Designing an antibody Fv against KaiB

The surface this Fv covers on KaiB, a bacterial circadian clock protein, runs along an arginine-rich helix, around an acidic loop and onto the neighboring strand.

Target sequence: MSRYRFTLFVAGDTARSQRAYASLRRICRERLGDEFEIELVDVVSEPEKAEAHRILTTPTVLKEHPEPRRRITGDLSDATRVMAALGMEPGWPDLLHPA

Starting Fv: VH: EVQLVQSGAEVKKPGASVKVSCKASGYRIGKHPYYWVRQAPGQGLEWIGEILFLVNYRNFNEKFKSRATLTVDTSTSTAYLELSSLRSEDTAVYYCAREGTNDYWGQGTLVTVSS VL: DIQMTQSPSSLSASVGDRVTITCKASQNVGIAVAWFQQKPGKAPKGLIYSASRLHSGVPSRFSGSGSGTDFTLTISSLQPEDFATYYCQQKLGSPKTFGQGTKVEIK

The predicted pose of the binder on its target:
Amino acid sequence: MSRYRFTLFVAGDTARSQRAYASLRRICRERLGDEFEIELVDVVSEPEKAEAHRILTTPTVLKEHPEPRRRITGDLSDATRVMAALGMEPGWPDLLHPA
Amino acid sequence: EVQLVQSGAEVKKPGASVKVSCKASGYRIGKHPYYWVRQAPGQGLEWIGEILFLVNYRNFNEKFKSRATLTVDTSTSTAYLELSSLRSEDTAVYYCAREGTNDYWGQGTLVTVSS
Amino acid sequence: DIQMTQSPSSLSASVGDRVTITCKASQNVGIAVAWFQQKPGKAPKGLIYSASRLHSGVPSRFSGSGSGTDFTLTISSLQPEDFATYYCQQKLGSPKTFGQGTKVEIK
Repeated sequence: MSRYRFTLFVAGDTARSQRAYASLRRICRERLGDEFEIELVDVVSEPEKAEAHRILTTPTVLKEHPEPRRRITGDLSDATRVMAALGMEPGWPDLLHPA
Repeated sequence: EVQLVQSGAEVKKPGASVKVSCKASGYRIGKHPYYWVRQAPGQGLEWIGEILFLVNYRNFNEKFKSRATLTVDTSTSTAYLELSSLRSEDTAVYYCAREGTNDYWGQGTLVTVSS
Repeated sequence: DIQMTQSPSSLSASVGDRVTITCKASQNVGIAVAWFQQKPGKAPKGLIYSASRLHSGVPSRFSGSGSGTDFTLTISSLQPEDFATYYCQQKLGSPKTFGQGTKVEIK
């Protein structure tokens, strides 16, 4: 199990949660292709998991593997910022705005 | 290992609707993205759309967006594609698939639309 | 939509031949490309993910390369079971489009 593993904490099935998932998946897909897993945790339905990781705000991403573990909270739309916070190399030019 | 088992072949008239099921065994269906692909006879593969139930995320090929509905029933571990206002060009084998490092595919469901 | 253009659309080859299939994306897709093999009457089978990674159980004669817009599937020594249709797919953009396919036939 040497793949990248992420946990994405969201609150409910809102548009914010959907955008967070889409943003993280696109960033991971761009850099890692299919060599990642994203575990989704809805803090409304699974509050004990949020407490165990001390999640105070959503969305929050934890990079669980590989070491070192990292986290980022808030808006995930800036791919460069997200990759930097999670210890991933900077990505392709802005793929969120293809011509 | 994940297995995806789809419903049987369907014959429909133009203007009708069809609902294809895709039952997953051995895991929770709501936390992984599922997608649907079709293949008309003798043709290539066409991506229809995807669903991730946990956060109510759906994404469609614009070609199908007005006619396609994707749902998941977590109690039965079954994903569904419903396609309405059928035309003869909708005749195809419809596949469900689970996205991941190892994409798992259903066996396909032939839908024939003819007068 | 991101277009995936495969070349050639078909080819004839003999057992033992080296086969190369290319796929061009109409815009940058990073390494978000998969390759599939499909035999008549069967669902597609994944061969390559992340542009260059072999799925478990796929023979090592299959390889993939590329990033950005240009991608290649190579079969180093064609075997009888490799006569099939091959598809590339980009998984970055929506819709997650496939190439039109390459039919590999026995010479």

Every structure and binding outcome here is a computer prediction, not a measurement. HC and LC mark the Fv's heavy and light chains, and numbering is sequential along each chain. Each design is built on and compared with the baseline, the best sequence so far.

1. The substitutions are Y to L at HC position 57 and E to F at HC position 99. The tyrosine rests against KaiB Q18 and Y21, and the glutamate forms salt bridges with KaiB R25 and R29. With this pair, predicted binding holds roughly steady, and the baseline stays. HC L57 keeps only KaiB Q18, and HC F99 makes no lasting contact. HC Y35 now hydrogen bonds to both arginines, possibly offsetting the lost bridges.

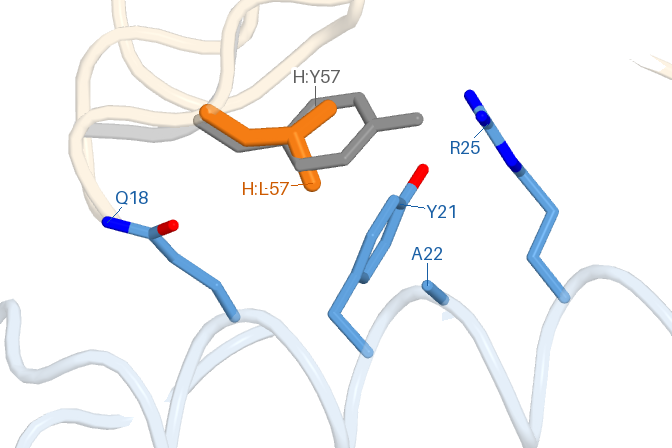
Y to L at HC position 57 near KaiB Q18 and Y21, with the old side chain gray, the new one orange and KaiB residues blue. The close-ups each come from a single predicted structure, whose polar contacts are dashed; the description keeps to bonds found in a majority of the models.

2. N goes to V at LC position 28, which has no stable contact, and A to W at LC position 32, which sits against KaiB R29. According to the prediction, these make the Fv far worse at holding KaiB. No reliable bound arrangement emerges. Tryptophan may be too large for the alanine's space.

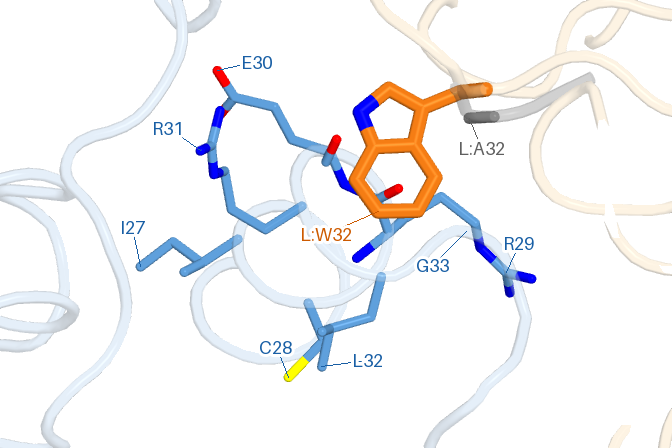
A to W at LC position 32, overlaid on the earlier pose near KaiB R29 and G33.

3. N goes to G at HC position 56 and Y to L at HC position 57. The asparagine touches KaiB D13 and hydrogen bonds through its backbone to KaiB Q18, while the tyrosine meets KaiB Q18 and Y21. Carrying both, the Fv forms a stronger predicted interaction than the baseline and replaces it. Glycine keeps the backbone bond, leucine reaches both of the tyrosine's partners, and HC V55 gains KaiB L40. Glycine's flexibility may help the loop settle.

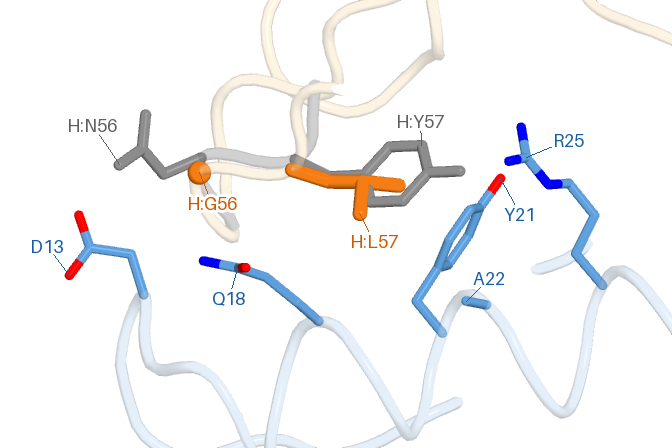
N to G at HC position 56 and Y to L at 57, near KaiB D13, Q18 and Y21.

4. This design has E to S at HC position 99 and S to K at LC position 50. The glutamate pairs with KaiB R25 and R29, and the original serine hydrogen bonds to the backbone of KaiB D34. Given these substitutions, the variant is expected to fall far short of the baseline in binding. Its placement is uncertain. Design 1 tolerates losing the glutamate, so I suspect crowding by lysine, though serine could also be a poorer replacement than phenylalanine.

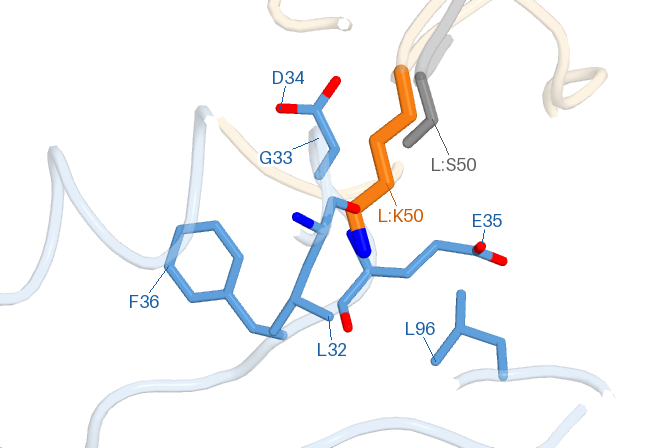
S to K at LC position 50, overlaid on the earlier pose near KaiB D34 and E35.

5. L goes to F at HC position 52, which lies against KaiB Y21 and L40, and L to R at LC position 92, which contacts KaiB R26, R29 and E30. The change seems to hurt predicted binding badly. The model settles on no dependable complex. Phenylalanine could overfill its site, or KaiB's arginines could repel the new one.

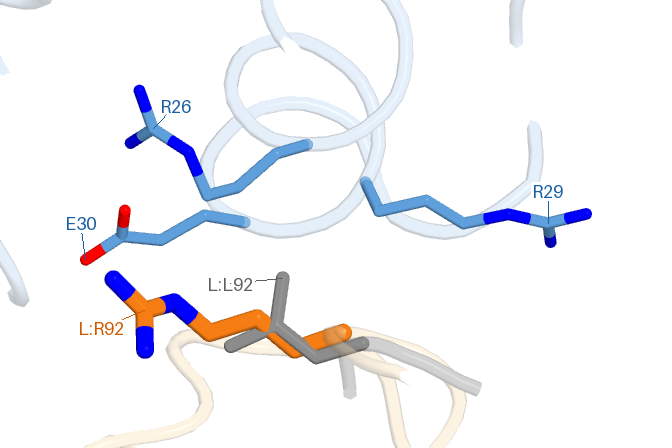
L to R at LC position 92, with KaiB R26, R29 and E30.

6. Here P goes to R at HC position 33 and Y to L at LC position 49. The proline touches KaiB Y21, and the tyrosine, a framework residue, lies across KaiB D34 and E35. The model's output for this pair is severely impaired binding. There is no trustworthy geometry to inspect, but a long cation near KaiB R25 and the loss of a broad aromatic face are both plausible costs.

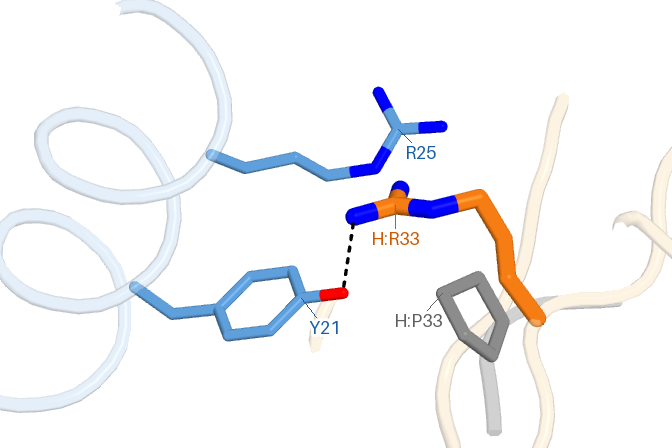
P to R at HC position 33, with KaiB Y21 and R25.

7. The substitutions are L to F at HC position 54 and T to S at HC position 101. The leucine contacts KaiB L40, and the threonine hydrogen bonds to KaiB R3 and the D34 backbone. With these, predicted binding weakens sharply. Phenylalanine meets KaiB Y21 instead, serine only grazes the threonine's partners, and HC K31 loses KaiB L40 and E46. The larger ring may shift the heavy chain off the strand.

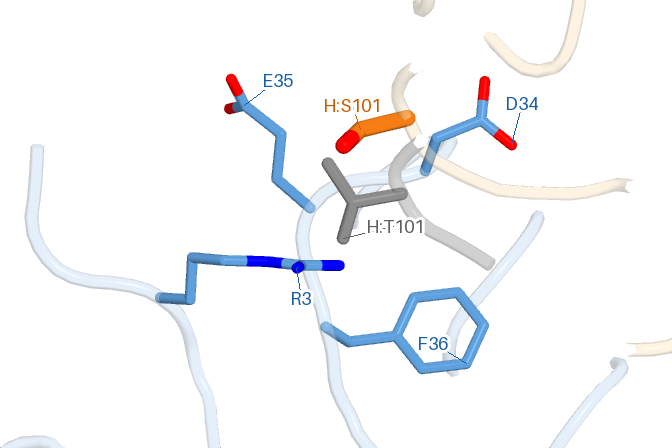
T to S at HC position 101, with KaiB R3 and D34.

8. K goes to R at HC position 31 and P to L at HC position 33. The lysine bonds to KaiB E46 and the L40 backbone, and the proline rests on KaiB Y21. According to the prediction, the pair makes the Fv worse at holding KaiB. Arginine adds a salt bridge to KaiB E39, but leucine hardly reaches Y21, and HC E50 loses its bridge to KaiB R25. A poorly fitting leucine may outweigh the gain.

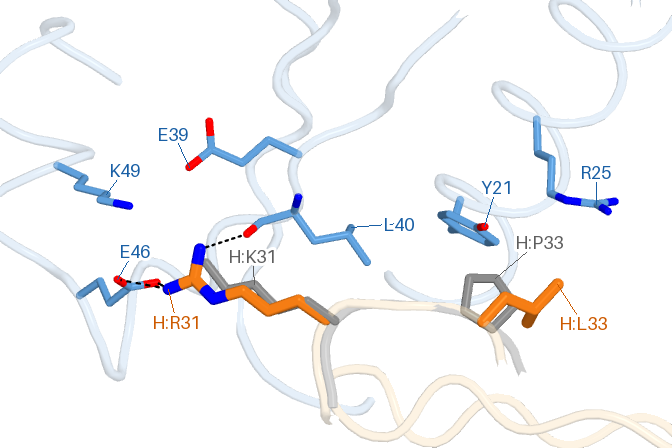
K to R at HC position 31 and P to L at 33, near KaiB Y21, E39 and E46.

9. This design has N to K at LC position 28 and K to Y at LC position 91. The asparagine brushes KaiB E30, and the original lysine lies against KaiB R29 while pairing with D34. Carrying these, the Fv forms a weaker modelled interaction than the baseline. The new lysine finds no steady partner. Tyrosine covers KaiB R29, G33 and D34 without the salt bridge, and HC K31 loses its bridge to KaiB E46. Extra packing may not repay those losses.

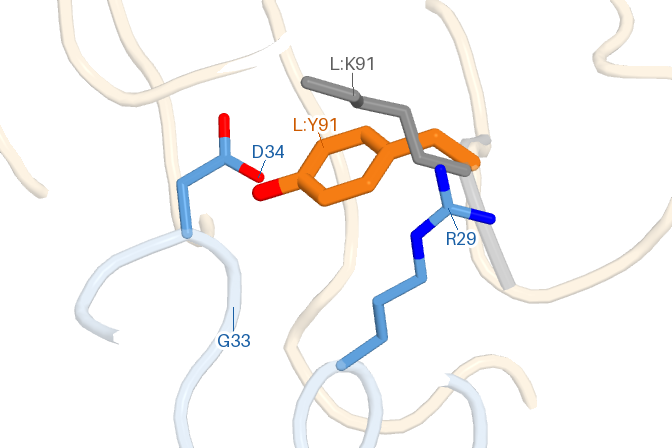
K to Y at LC position 91, with KaiB R29, G33 and D34.

10. T goes to I at HC position 101 and G to Y at LC position 30. The threonine hydrogen bonds to KaiB R3 and D34, and the glycine just skims KaiB E30. Given both, the variant is expected to surpass the baseline in binding, and it is carried forward. Isoleucine rests against KaiB R3 and E35, and tyrosine against E30. Either may help by covering the carbon stems of these charged side chains.

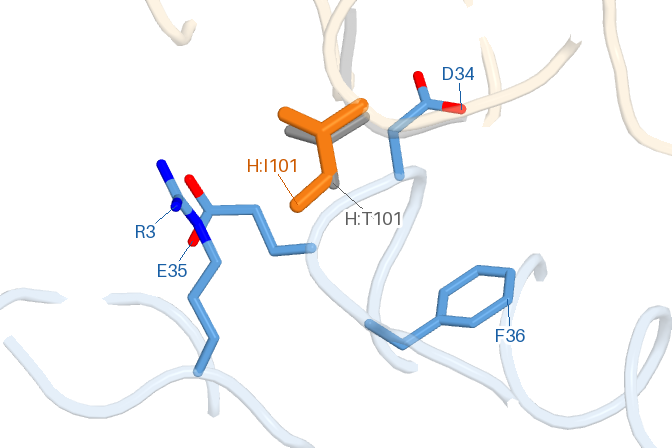
T to I at HC position 101, with KaiB R3, D34 and E35.

11. L goes to R at HC position 52, which contacts KaiB Y21 and L40, and Y to D at LC position 30, which contacts KaiB E30. In the model, this seems to hurt binding greatly. The Fv cannot be placed reliably. A charge on a hydrophobic patch and an acid beside a glutamate are both likely liabilities.

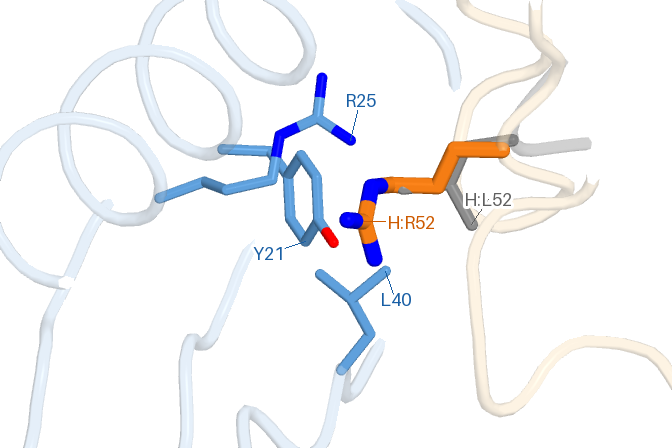
L to R at HC position 52, overlaid on the earlier pose near KaiB Y21, R25 and L40.

12. The substitutions are I to K at HC position 101 and L to E at LC position 92. The isoleucine meets KaiB R3 and E35, and the leucine spans KaiB R26, R29 and E30. The model returns greatly impaired binding, with no well-defined complex. Each new charge would have like as well as opposite charges nearby, so neutral packing may suit these sites better.

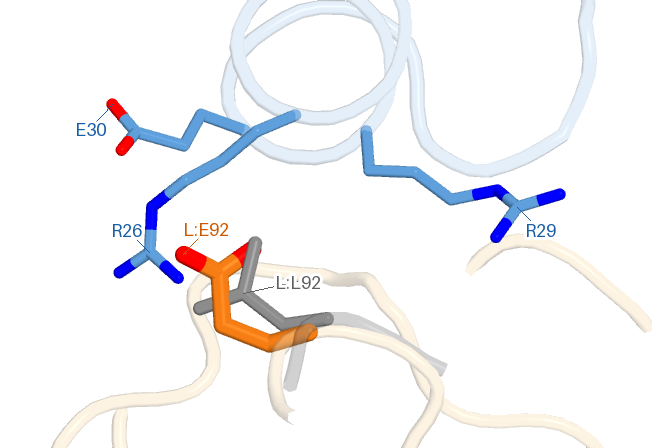
L to E at LC position 92, overlaid on the earlier pose near KaiB R26, R29 and E30.

13. P goes to V at HC position 33 and K to Y at LC position 96. The proline touches KaiB Y21, and the lysine sits near the similarly charged KaiB R25 and R29. With these substitutions, predicted binding improves, making this the baseline. Valine keeps the proline's contact, while tyrosine lies against KaiB R25 and hydrogen bonds to it. Relief of repulsion is a likely reason, though valine may contribute.

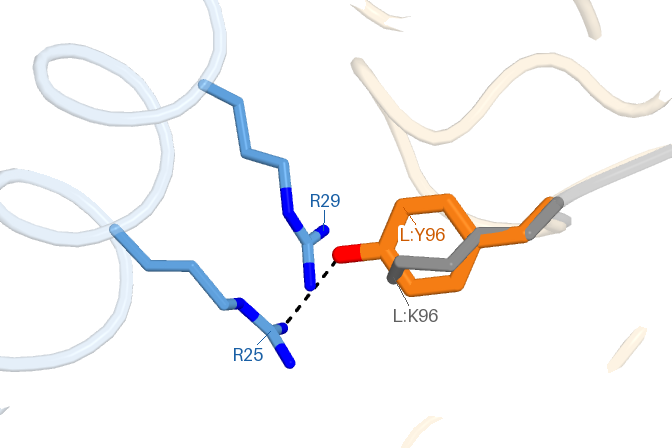
K to Y at LC position 96, with KaiB R25 and R29.

14. F goes to K at HC position 53, which has no persistent contact, and I to R at LC position 31, which leans on KaiB L32 and G33. According to the prediction, the Fv is about as good at holding KaiB as before, so the baseline stays. Lysine only brushes KaiB D13, and arginine G33. New packing between LC R53 and KaiB E35 may balance the lost contacts.

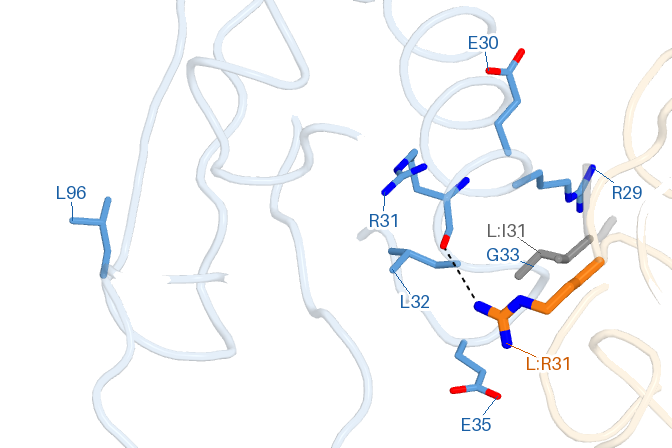
I to R at LC position 31, with KaiB L32, G33 and E35.

15. Here V goes to D at HC position 33 and Y to R at LC position 49. The valine contacts KaiB Y21, and the tyrosine covers KaiB D34 and E35. Carrying the pair, the Fv forms a weaker computed interaction than the baseline. Aspartate hydrogen bonds to KaiB Y21 and arginine pairs with E35, but HC K31 and L52 both lose KaiB L40. That loss, plus stripping water from the new charges, may cost more than the bonds return.

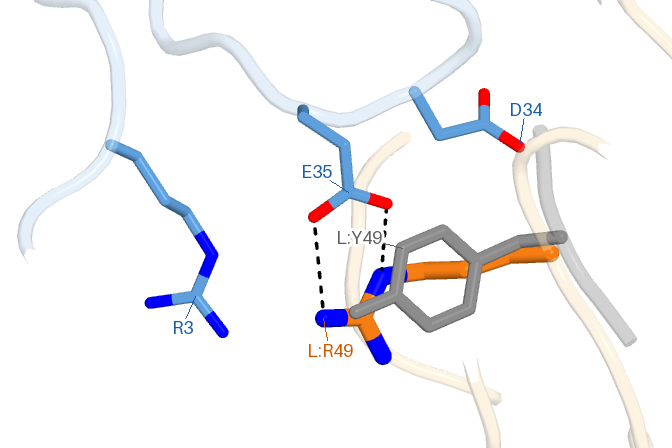
Y to R at LC position 49, with KaiB R3, D34 and E35.

16. This design has Y to W at LC position 49 and R to M at LC position 53. The tyrosine lies over KaiB D34 and E35, and the arginine forms a salt bridge with that glutamate. Given these, the variant is expected to bind less well than the baseline. Tryptophan keeps the packing and hydrogen bonds to KaiB E35, while methionine merely grazes KaiB H97. The missing bridge is a likely cause.

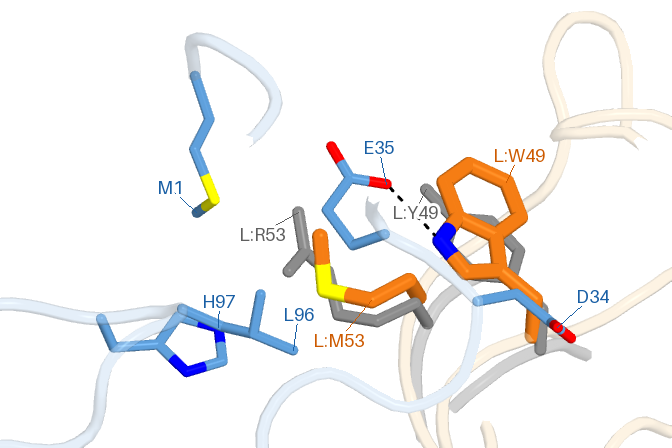
Y to W at LC position 49 and R to M at 53, near KaiB D34, E35 and H97.

17. Y goes to N at LC position 30, which rests on KaiB E30, and I to R at LC position 31, which meets KaiB L32 and G33. The change seems to hurt predicted binding. Asparagine bonds to the KaiB E30 backbone, arginine makes only glancing contact, and LC A32 loses KaiB R29. Since design 14 tolerates the same arginine, losing the tyrosine is the likelier cause.

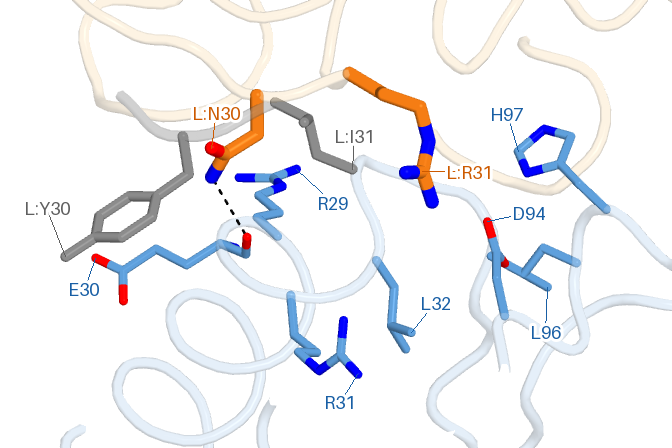
Y to N at LC position 30 and I to R at 31, near KaiB E30 and L32.

18. R goes to N at HC position 28, which skims KaiB E46, and A to Q at LC position 32, which touches KaiB R29. The model's output is impaired binding. Glutamine hydrogen bonds to the backbone of KaiB R29 and G33, but LC I31 and S50 lose their contacts with KaiB L32, and HC I101 loses KaiB E35. As with tryptophan, added bulk may displace the neighbors.

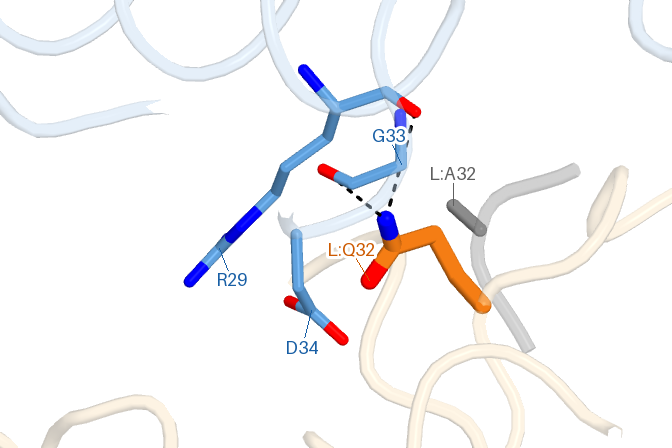
A to Q at LC position 32, with KaiB R29, G33 and D34.

The best overall is design 13: VH: EVQLVQSGAEVKKPGASVKVSCKASGYRIGKHVYYWVRQAPGQGLEWIGEILFLVGLRNFNEKFKSRATLTVDTSTSTAYLELSSLRSEDTAVYYCAREGINDYWGQGTLVTVSS VL: DIQMTQSPSSLSASVGDRVTITCKASQNVYIAVAWFQQKPGKAPKGLIYSASRLHSGVPSRFSGSGSGTDFTLTISSLQPEDFATYYCQQKLGSPYTFGQGTKVEIK

It combines the substitutions of designs 3, 10 and 13, giving HC V33, G56, L57 and I101 with LC Y30 and Y96, and is predicted to bind far better than the starting Fv.

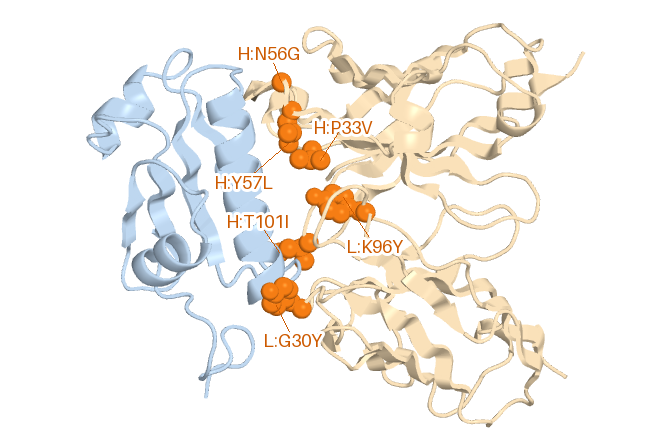
The final complex, with KaiB pale blue, the Fv pale orange and side chains that differ from the start as orange spheres.

So what does KaiB want from a binder? Substitutions always come in pairs here, so preferences at single positions are inferences. Around KaiB Q18, Y21 and L40, the predictions favor modest aliphatic side chains, namely HC V33, L52, L54, V55 and L57, with glycine at HC position 56. HC K31 ties this region to the KaiB L40 backbone and E46.

At KaiB R25 and R29, the favored partners are acids or hydrogen-bonding aromatics: HC E50 and E99, and tyrosine in place of lysine at LC position 96. At the acidic loop, the predictions favor keeping the salt bridges from LC K91 to KaiB D34 and from LC R53 to KaiB E35. Around these belongs neutral packing from HC I101 and LC Y30, Y49 and L92, with small residues at LC positions 32 and 50.

The predictions argue against extra bulk at those small positions or at HC 52 and 54, and against charges at HC 33, 52 and 101 or LC 30 and 92. They also give little reason to chase a new hydrogen bond or salt bridge when it comes at the expense of contacts already in place.